Student: The target is a putative YlxM/p13-like helix-turn-helix protein from Selenomonas: MNQKSKDARSQLKRATRREFERLVYEAMLTPMQEHIIRLHIVKDVSVPIIAMRMALSETTVRNNLAAIYDKVAKI

The starting nanobody, numbered sequentially rather than by an antibody scheme, is: QVQLVESGGGLVRTGGSLRLSCAASGSTSGLSAMKWYRQAPGLQREWIATIFRSGKTRYASSVEGRFTGSRENEETVYLYLNNLEPEDTAVYYCEVFNPDTRQRYWGQGTQVTVSS

A model of the two together, with the target as the first chain:
Amino acid sequence: MNQKSKDARSQLKRATRREFERLVYEAMLTPMQEHIIRLHIVKDVSVPIIAMRMALSETTVRNNLAAIYDKVAKI
Amino acid sequence: QVQLVESGGGLVRTGGSLRLSCAASGSTSGLSAMKWYRQAPGLQREWIATIFRSGKTRYASSVEGRFTGSRENEETVYLYLNNLEPEDTAVYYCEVFNPDTRQRYWGQGTQVTVSS
Repeated sequence: MNQKSKDARSQLKRATRREFERLVYEAMLTPMQEHIIRLHIVKDVSVPIIAMRMALSETTVRNNLAAIYDKVAKI
Repeated sequence: QVQLVESGGGLVRTGGSLRLSCAASGSTSGLSAMKWYRQAPGLQREWIATIFRSGKTRYASSVEGRFTGSRENEETVYLYLNNLEPEDTAVYYCEVFNPDTRQRYWGQGTQVTVSS
């Protein structure tokens, strides 16, 4: 994960509720991406458990997390 | 509550230009980026531009290079439509989000019609 994506992940983790909602809106996340990021960042759910709950592969969840961080980095 | 008003639409010939405006009023402190969408008859609403609070902009590939967004202030943005083509004919909407209430607001839209 490049430095811009690491910074975006850190920003999401440290965000207030208000800041998190702004970032999600401005990043133009898909509904699936929004669900993944709320589970992972807000509820601290692991990738394997997210994959199981959403009927996705772990690779799909990880790819979507990378895409989310890339979108946030471009805000 | 936030009210958005789009303006500046009209009838223009192919190759022409227009400037659209989006103005927010009401409880406008803390609003997100403003987004531009358009909807042609029979089609789904299409995102075309985002104008961030910083003034930075992003565009859909369909309009990049022809459309330019700018921010006047926290409540008002513009969208400059250049080299217009008949397929740009649509109602143009702006949208904004209040992150405190998680409410999205849309304007009534402004019609752009591009004739051959």

How does it sit?

Tutor: Every structure and binding effect here is a prediction, not an experimental finding. The nanobody covers the target's helical residues Arg18, Glu21, Arg22, Tyr25 and Glu26. CDR1 and CDR3 surround target Tyr25, CDR2 reaches target Lys74 and Ile75, and framework Trp47 rests on target Met28.

Student: In the nanobody's CDR3, Pro99 packs against target Arg18, Glu21 and Arg22. What does Pro99 to Leu do?

Tutor: It is computed to be unfavorable. Leucine keeps both arginines but loses Glu21, while binder Asp100 stops packing on Arg18 and binder Arg102 leaves Glu21. Proline's rigid ring probably holds these neighbors in position.

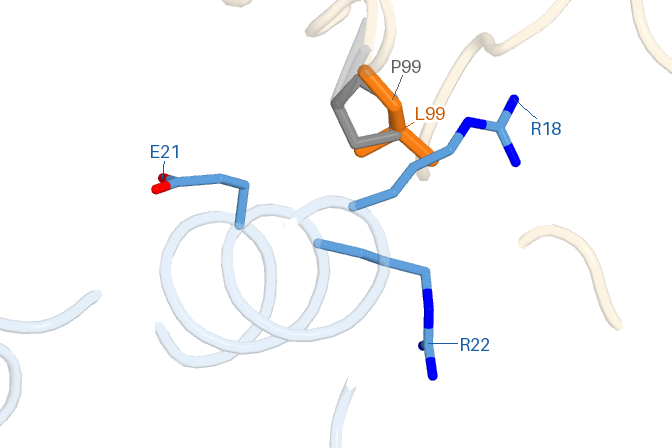
Pro99 to Leu beside target Arg18, Glu21 and Arg22, with the old side chain gray, the new one orange and target residues blue. Dashes in these pictures mark polar contacts in a single prediction; some don't hold up in repeat predictions, and the text doesn't count them.

Student: Binder Ser32 touches target Tyr25 and Glu26, Lys56 hydrogen-bonds to the backbone of target Lys74 and Ile75, and Asp100 forms a salt bridge with target Arg18. What about Ser32 to Tyr, Lys56 to Ile and Asp100 to Glu?

Tutor: This candidate is expected to reduce affinity sharply, and no reliable pose emerges. Tyrosine may crowd the helix, and isoleucine's side chain cannot hydrogen-bond, but the effects are inseparable.

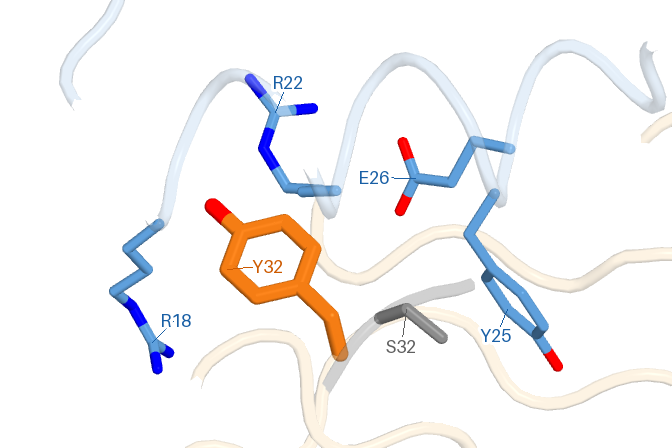
Ser32 to Tyr near target Arg18, Arg22, Tyr25 and Glu26.

Student: Ala33 in CDR1 packs on target Glu26 and hydrogen-bonds to it through the backbone. And Ala33 to Gly?

Tutor: That is computed to be favorable and becomes the current lead. The backbone bond survives, and binder Lys56 now packs on target Ile75. Removing the methyl group may let the nanobody settle closer.

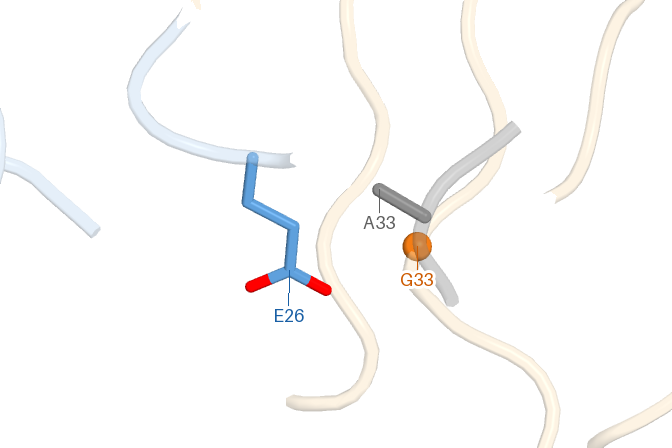
Ala33 to Gly beside target Glu26.

Student: Suppose we combine Ser32 to Pro, Lys56 to Arg and Arg104 to Ile. Ser32 and Arg104 both touch target Tyr25, while Lys56 holds the target's C-terminal end.

Tutor: Together they are expected to reduce affinity. Pro32 adds target Arg22, but Ile104 loses Tyr25, Arg56 keeps only its bond to Ile75, and binder Arg58 leaves target Lys74. The losses at both edges may outweigh the gain.

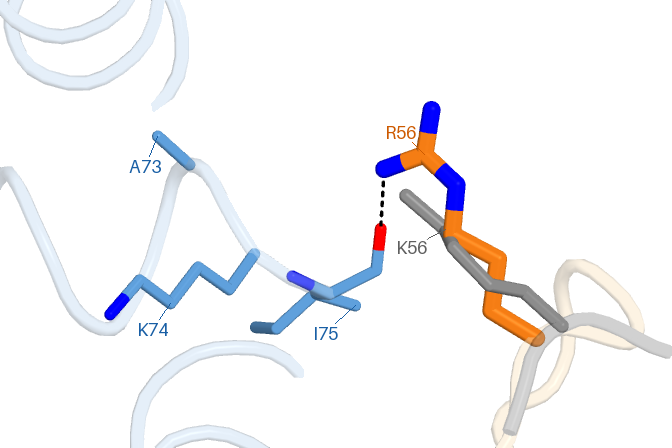
Lys56 to Arg near target Ala73, Lys74 and Ile75.

Student: Binder Gly33 bonds to target Glu26, Arg58 packs on target Lys74, and Glu95 and Phe97 meet target Tyr25. How do Gly33 to Phe, Arg58 to Glu, Glu95 to Leu and Phe97 to Tyr fare?

Tutor: They are computed to be strongly unfavorable, with no dependable placement. A ring at 33 may not fit, and leucine cannot reproduce Glu95's side-chain hydrogen bond to Tyr25.

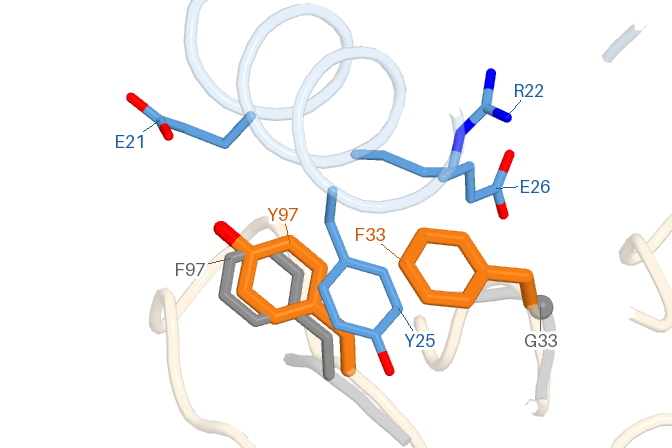
Phe97 to Tyr and Gly33 to Phe, laid onto the lead's pose near target Glu21, Arg22, Tyr25 and Glu26.

Student: What about Ser32 to Met, Gly33 to Asn and Asp100 to Gln? The first two sit against target Glu26, the third against target Arg18.

Tutor: A large reduction in affinity is expected, and the pose is uncertain. Enlarging two adjacent small residues could push CDR1 off the helix, though Asp100's charge disappears too.

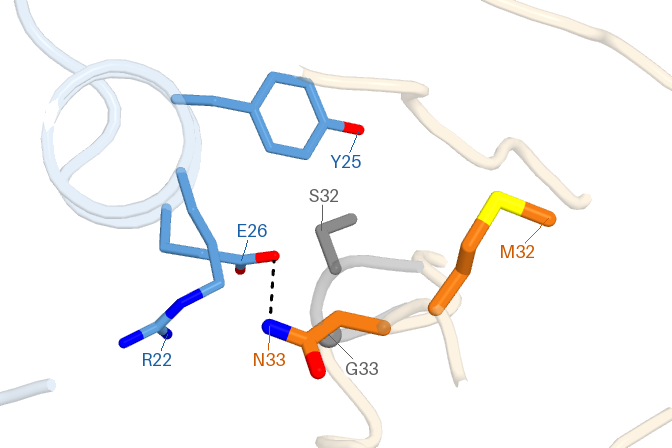
Gly33 to Asn and Ser32 to Met near target Arg22, Tyr25 and Glu26.

Student: In CDR3, Glu95 and Arg104 contact target Tyr25, and Arg102 pairs with target Glu21 close to target Arg17 and Arg38. What follows from Glu95 to Asp, Arg102 to Tyr and Arg104 to Tyr?

Tutor: The set is computed to be unfavorable. Asp95 still bonds to Tyr25 but no longer packs on it, and Tyr104 keeps touching that ring. Tyr102 trades the salt bridge for a hydrogen bond to Arg38. These exchanges do not clearly explain the result.

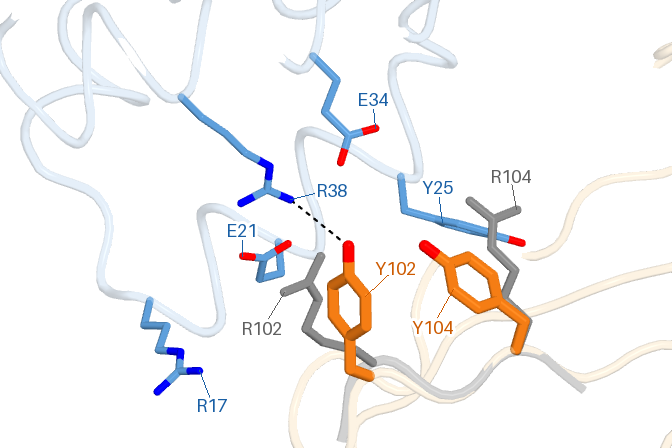
Arg102 to Tyr and Arg104 to Tyr among target Arg17, Glu21, Tyr25, Glu34 and Arg38.

Student: Binder Phe97 lies against target Glu21 and Tyr25. How about Phe97 to Leu alone?

Tutor: It is computed to be about neutral, so the current lead stays. Leucine gives up Glu21 but keeps Tyr25, suggesting that hydrophobic packing suffices without an aromatic ring.

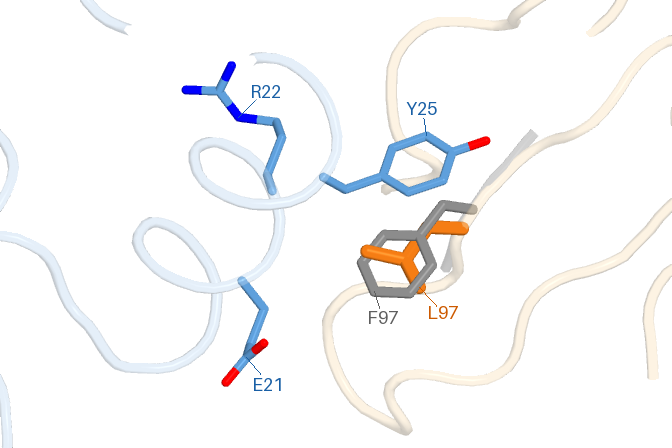
Phe97 to Leu near target Glu21, Arg22 and Tyr25.

Student: Binder Gly33 meets target Glu26, while Pro99 and Asp100 cover target Arg18. What of Gly33 to Tyr, Pro99 to Trp and Asp100 to Val?

Tutor: Affinity is expected to fall steeply, and no trustworthy complex is predicted. Two large rings may be too much for these close contacts.

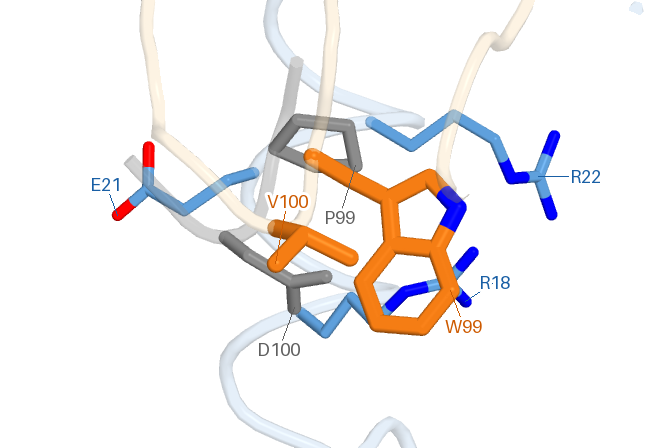
Pro99 to Trp and Asp100 to Val, laid onto the lead's pose near target Arg18, Glu21 and Arg22.

Student: Take Gly33 to Arg, Thr50 to Val, Lys56 to Asn and Pro99 to Ser. Thr50 only grazes target Met28; the others contact target Glu26, Ile75 and Arg22, respectively.

Tutor: This is computed to be highly unfavorable, without a credible pose. Arginine could in principle pair with Glu26, but may lack room. Losing proline's rigidity or lysine's reach could also contribute.

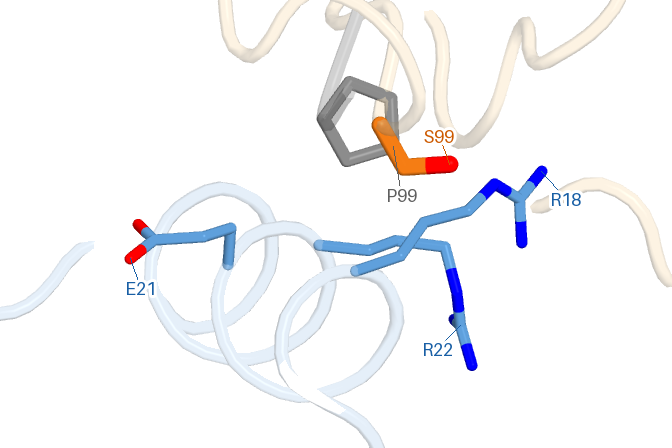
Pro99 to Ser, laid onto the lead's pose near target Arg18, Glu21 and Arg22.

Student: Binder Ser32, Glu95 and Arg104 all touch target Tyr25. What happens with Ser32 to Trp, Glu95 to Val and Arg104 to Leu?

Tutor: They are expected to reduce affinity greatly, leaving the placement unresolved. Tyr25 may need a polar partner, or tryptophan may simply be too large.

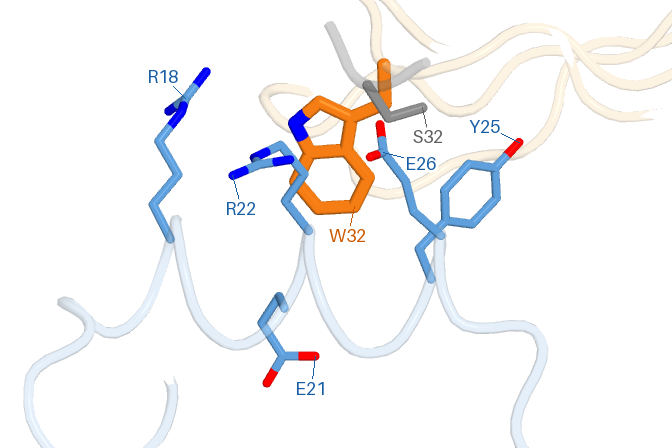
Ser32 to Trp near target Arg18, Glu21, Arg22, Tyr25 and Glu26.

Student: Binder Lys56 bonds to the backbone of target Lys74 and Ile75, Arg102 pairs with target Glu21, and Arg104 rests on target Tyr25. And Lys56 to Arg, Arg102 to Leu and Arg104 to Lys?

Tutor: These are expected to enhance affinity, and all three carry forward. Arg56 bonds to and packs on Ile75, Lys104 keeps Tyr25, and Leu102 packs on Glu21. Removing a positive charge near target Arg17 and Arg38 may repay the lost salt bridge, although no mutation is isolated.

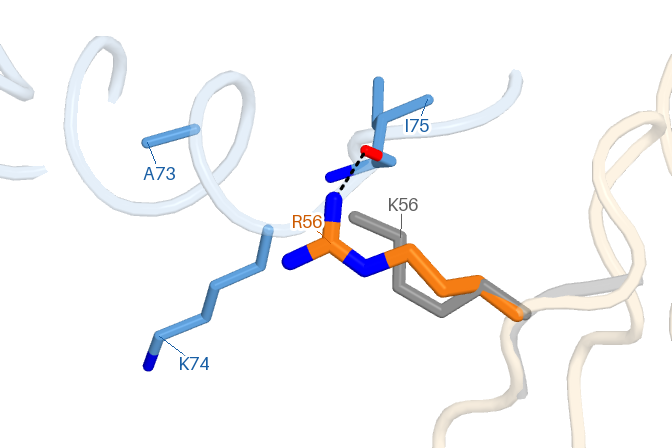
Lys56 to Arg beside target Ala73, Lys74 and Ile75.

Student: Binder Ser32 and Phe97 touch target Tyr25, Arg56 holds target Ile75, and Asp100 pairs with target Arg18. How about Ser32 to Val, Arg56 to Ile, Phe97 to His and Asp100 to Ile?

Tutor: The combination is computed to be very unfavorable, and its pose cannot be trusted. Three polar side chains become branched hydrocarbons, plausibly removing several hydrogen bonds at once.

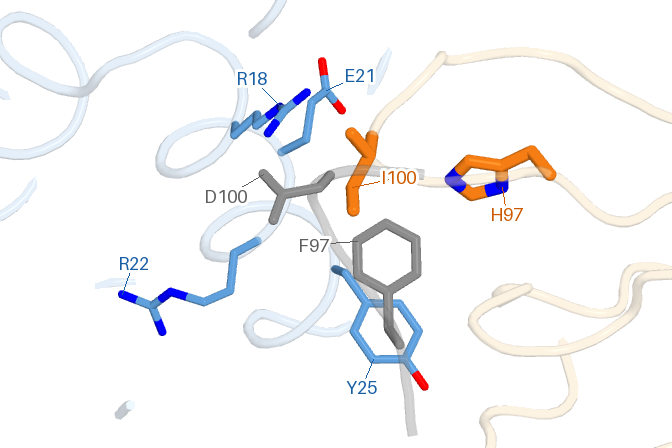
Asp100 to Ile and Phe97 to His near target Arg18, Glu21, Arg22 and Tyr25.

Student: What does Asp100 to Glu do by itself, given the aspartate's packing and salt bridge with target Arg18?

Tutor: Affinity is expected to stay much the same, and Asp100 is retained. Glutamate packs on Arg18 without the salt bridge, so that bridge seems dispensable here.

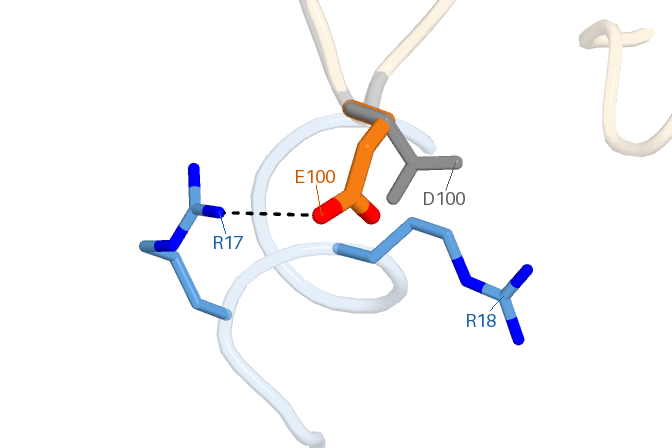
Asp100 to Glu near target Arg17 and Arg18.

Student: Binder Met34 has no steady target contact, Thr50 grazes target Met28, Arg53 sits near target Arg22, and Phe97 touches target Glu21 and Tyr25. What about Met34 to Phe, Thr50 to Ser, Arg53 to Glu and Phe97 to Leu?

Tutor: This candidate is computed to be favorable and becomes the current lead. Glu53 forms a salt bridge with Arg22 and a backbone hydrogen bond to target Glu26. Leu97 keeps Tyr25, while Phe34 and Ser50 add no contacts. Turning repulsion into attraction is the likeliest reason, though it is not tested alone.

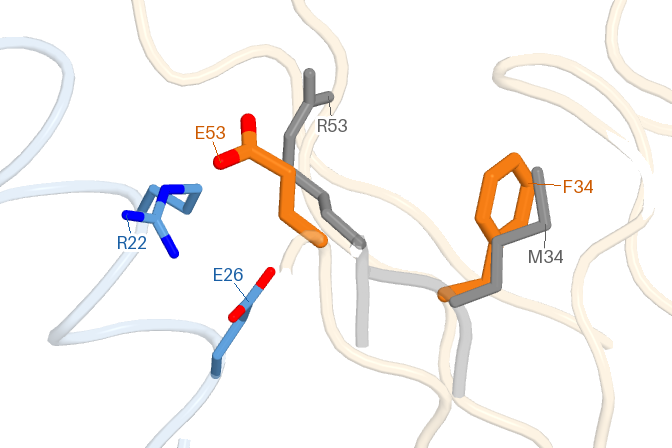
Arg53 to Glu and Met34 to Phe, with target Arg22 and Glu26.

Student: Binder Gly30 and Pro99 meet target Arg18, Lys35 bonds to target Tyr25's backbone, and Phe52 packs on target Glu26 and Ile75. What of Gly30 to Asp, Lys35 to Met, Phe52 to Met and Pro99 to Gln?

Tutor: They are expected to reduce affinity substantially. Asp30 swaps a backbone bond for a salt bridge with Arg18, and the other three keep their packing. However, Met35 loses the hydrogen bond and binder Asp100 stops packing on Arg18, which may account for part of the drop.

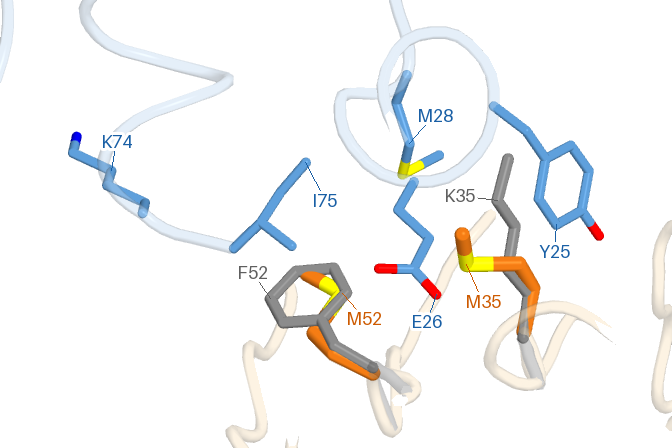
Lys35 to Met and Phe52 to Met near target Tyr25, Glu26, Met28, Lys74 and Ile75.

Student: Binder Gly33 bonds to target Glu26, Arg56 now bonds to the backbone of target Ala73 and Ile75, and Arg58 packs on target Lys74. And Gly33 to Ser, Arg56 to Lys and Arg58 to Lys?

Tutor: That is computed to be unfavorable. Ser33 hydrogen-bonds to Glu26, but Lys56 merely packs on Ile75 and Lys58 loses steady contact. A weaker hold on the target's end is a plausible cause.

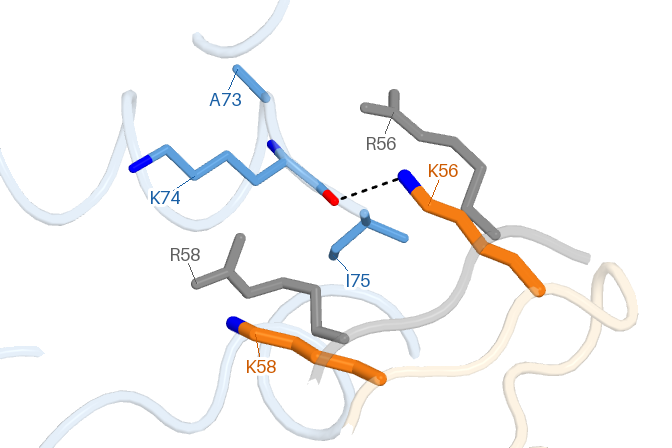
Arg56 to Lys and Arg58 to Lys near target Ala73, Lys74 and Ile75.

Student: Binder Lys35 and Val96 make backbone-mediated hydrogen bonds with target Tyr25, and Ser54 skims target Ile75. How do Lys35 to Arg, Ser54 to Glu and Val96 to Ser fare?

Tutor: They are expected to reduce affinity. Arg35 preserves lysine's contacts and Glu54 pairs with target Arg22, but Ser96 loses the Tyr25 bond. Binder Glu53 also ends up near target Glu26, so repulsion may contribute.

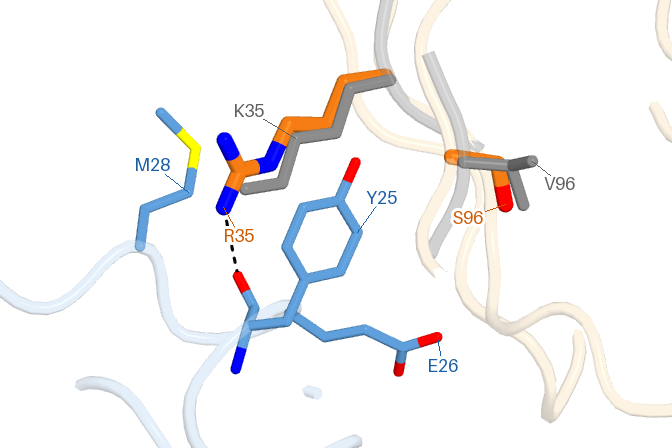
Lys35 to Arg and Val96 to Ser near target Tyr25, Glu26 and Met28.

Student: Which design is best overall?

Tutor: The current lead, carrying Gly33, Phe34, Ser50, Glu53, Arg56, Leu97, Leu102 and Lys104. It has a confidently predicted interface and is computed to be far more favorable than the start: QVQLVESGGGLVRTGGSLRLSCAASGSTSGLSGFKWYRQAPGLQREWIASIFESGRTRYASSVEGRFTGSRENEETVYLYLNNLEPEDTAVYYCEVLNPDTLQKYWGQGTQVTVSS

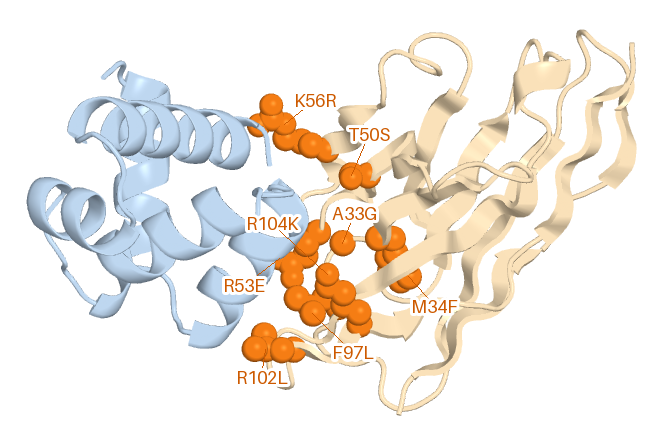
The final complex, with the target pale blue, the binder pale orange and side chains that differ from the start as orange spheres.

Student: So what does this target want from a binder?

Tutor: The predictions favor surrounding target Tyr25 with hydrogen bonds from binder Lys35, Glu95 and Val96, plus packing from Leu or Phe at 97 and a long side chain at 104. Binder Trp47 covers target Met28, Phe52 spans target Glu26 and Ile75, and arginines at 56 and 58 hold the target's end. Near the target's arginines, they favor an acid at binder position 53, rigid proline at 99, Asp or Glu at 100 and leucine at 102.

They also favor keeping binder Ser32 and Gly33 small. Avoid bulk there, replacing Pro99, and stripping hydrogen bonds from around target Tyr25 or Ile75. Only the preferences for Gly33 and Pro99 and the tolerance at 97 and 100 rest on single mutations; the rest is inferred from combinations and modelled contacts.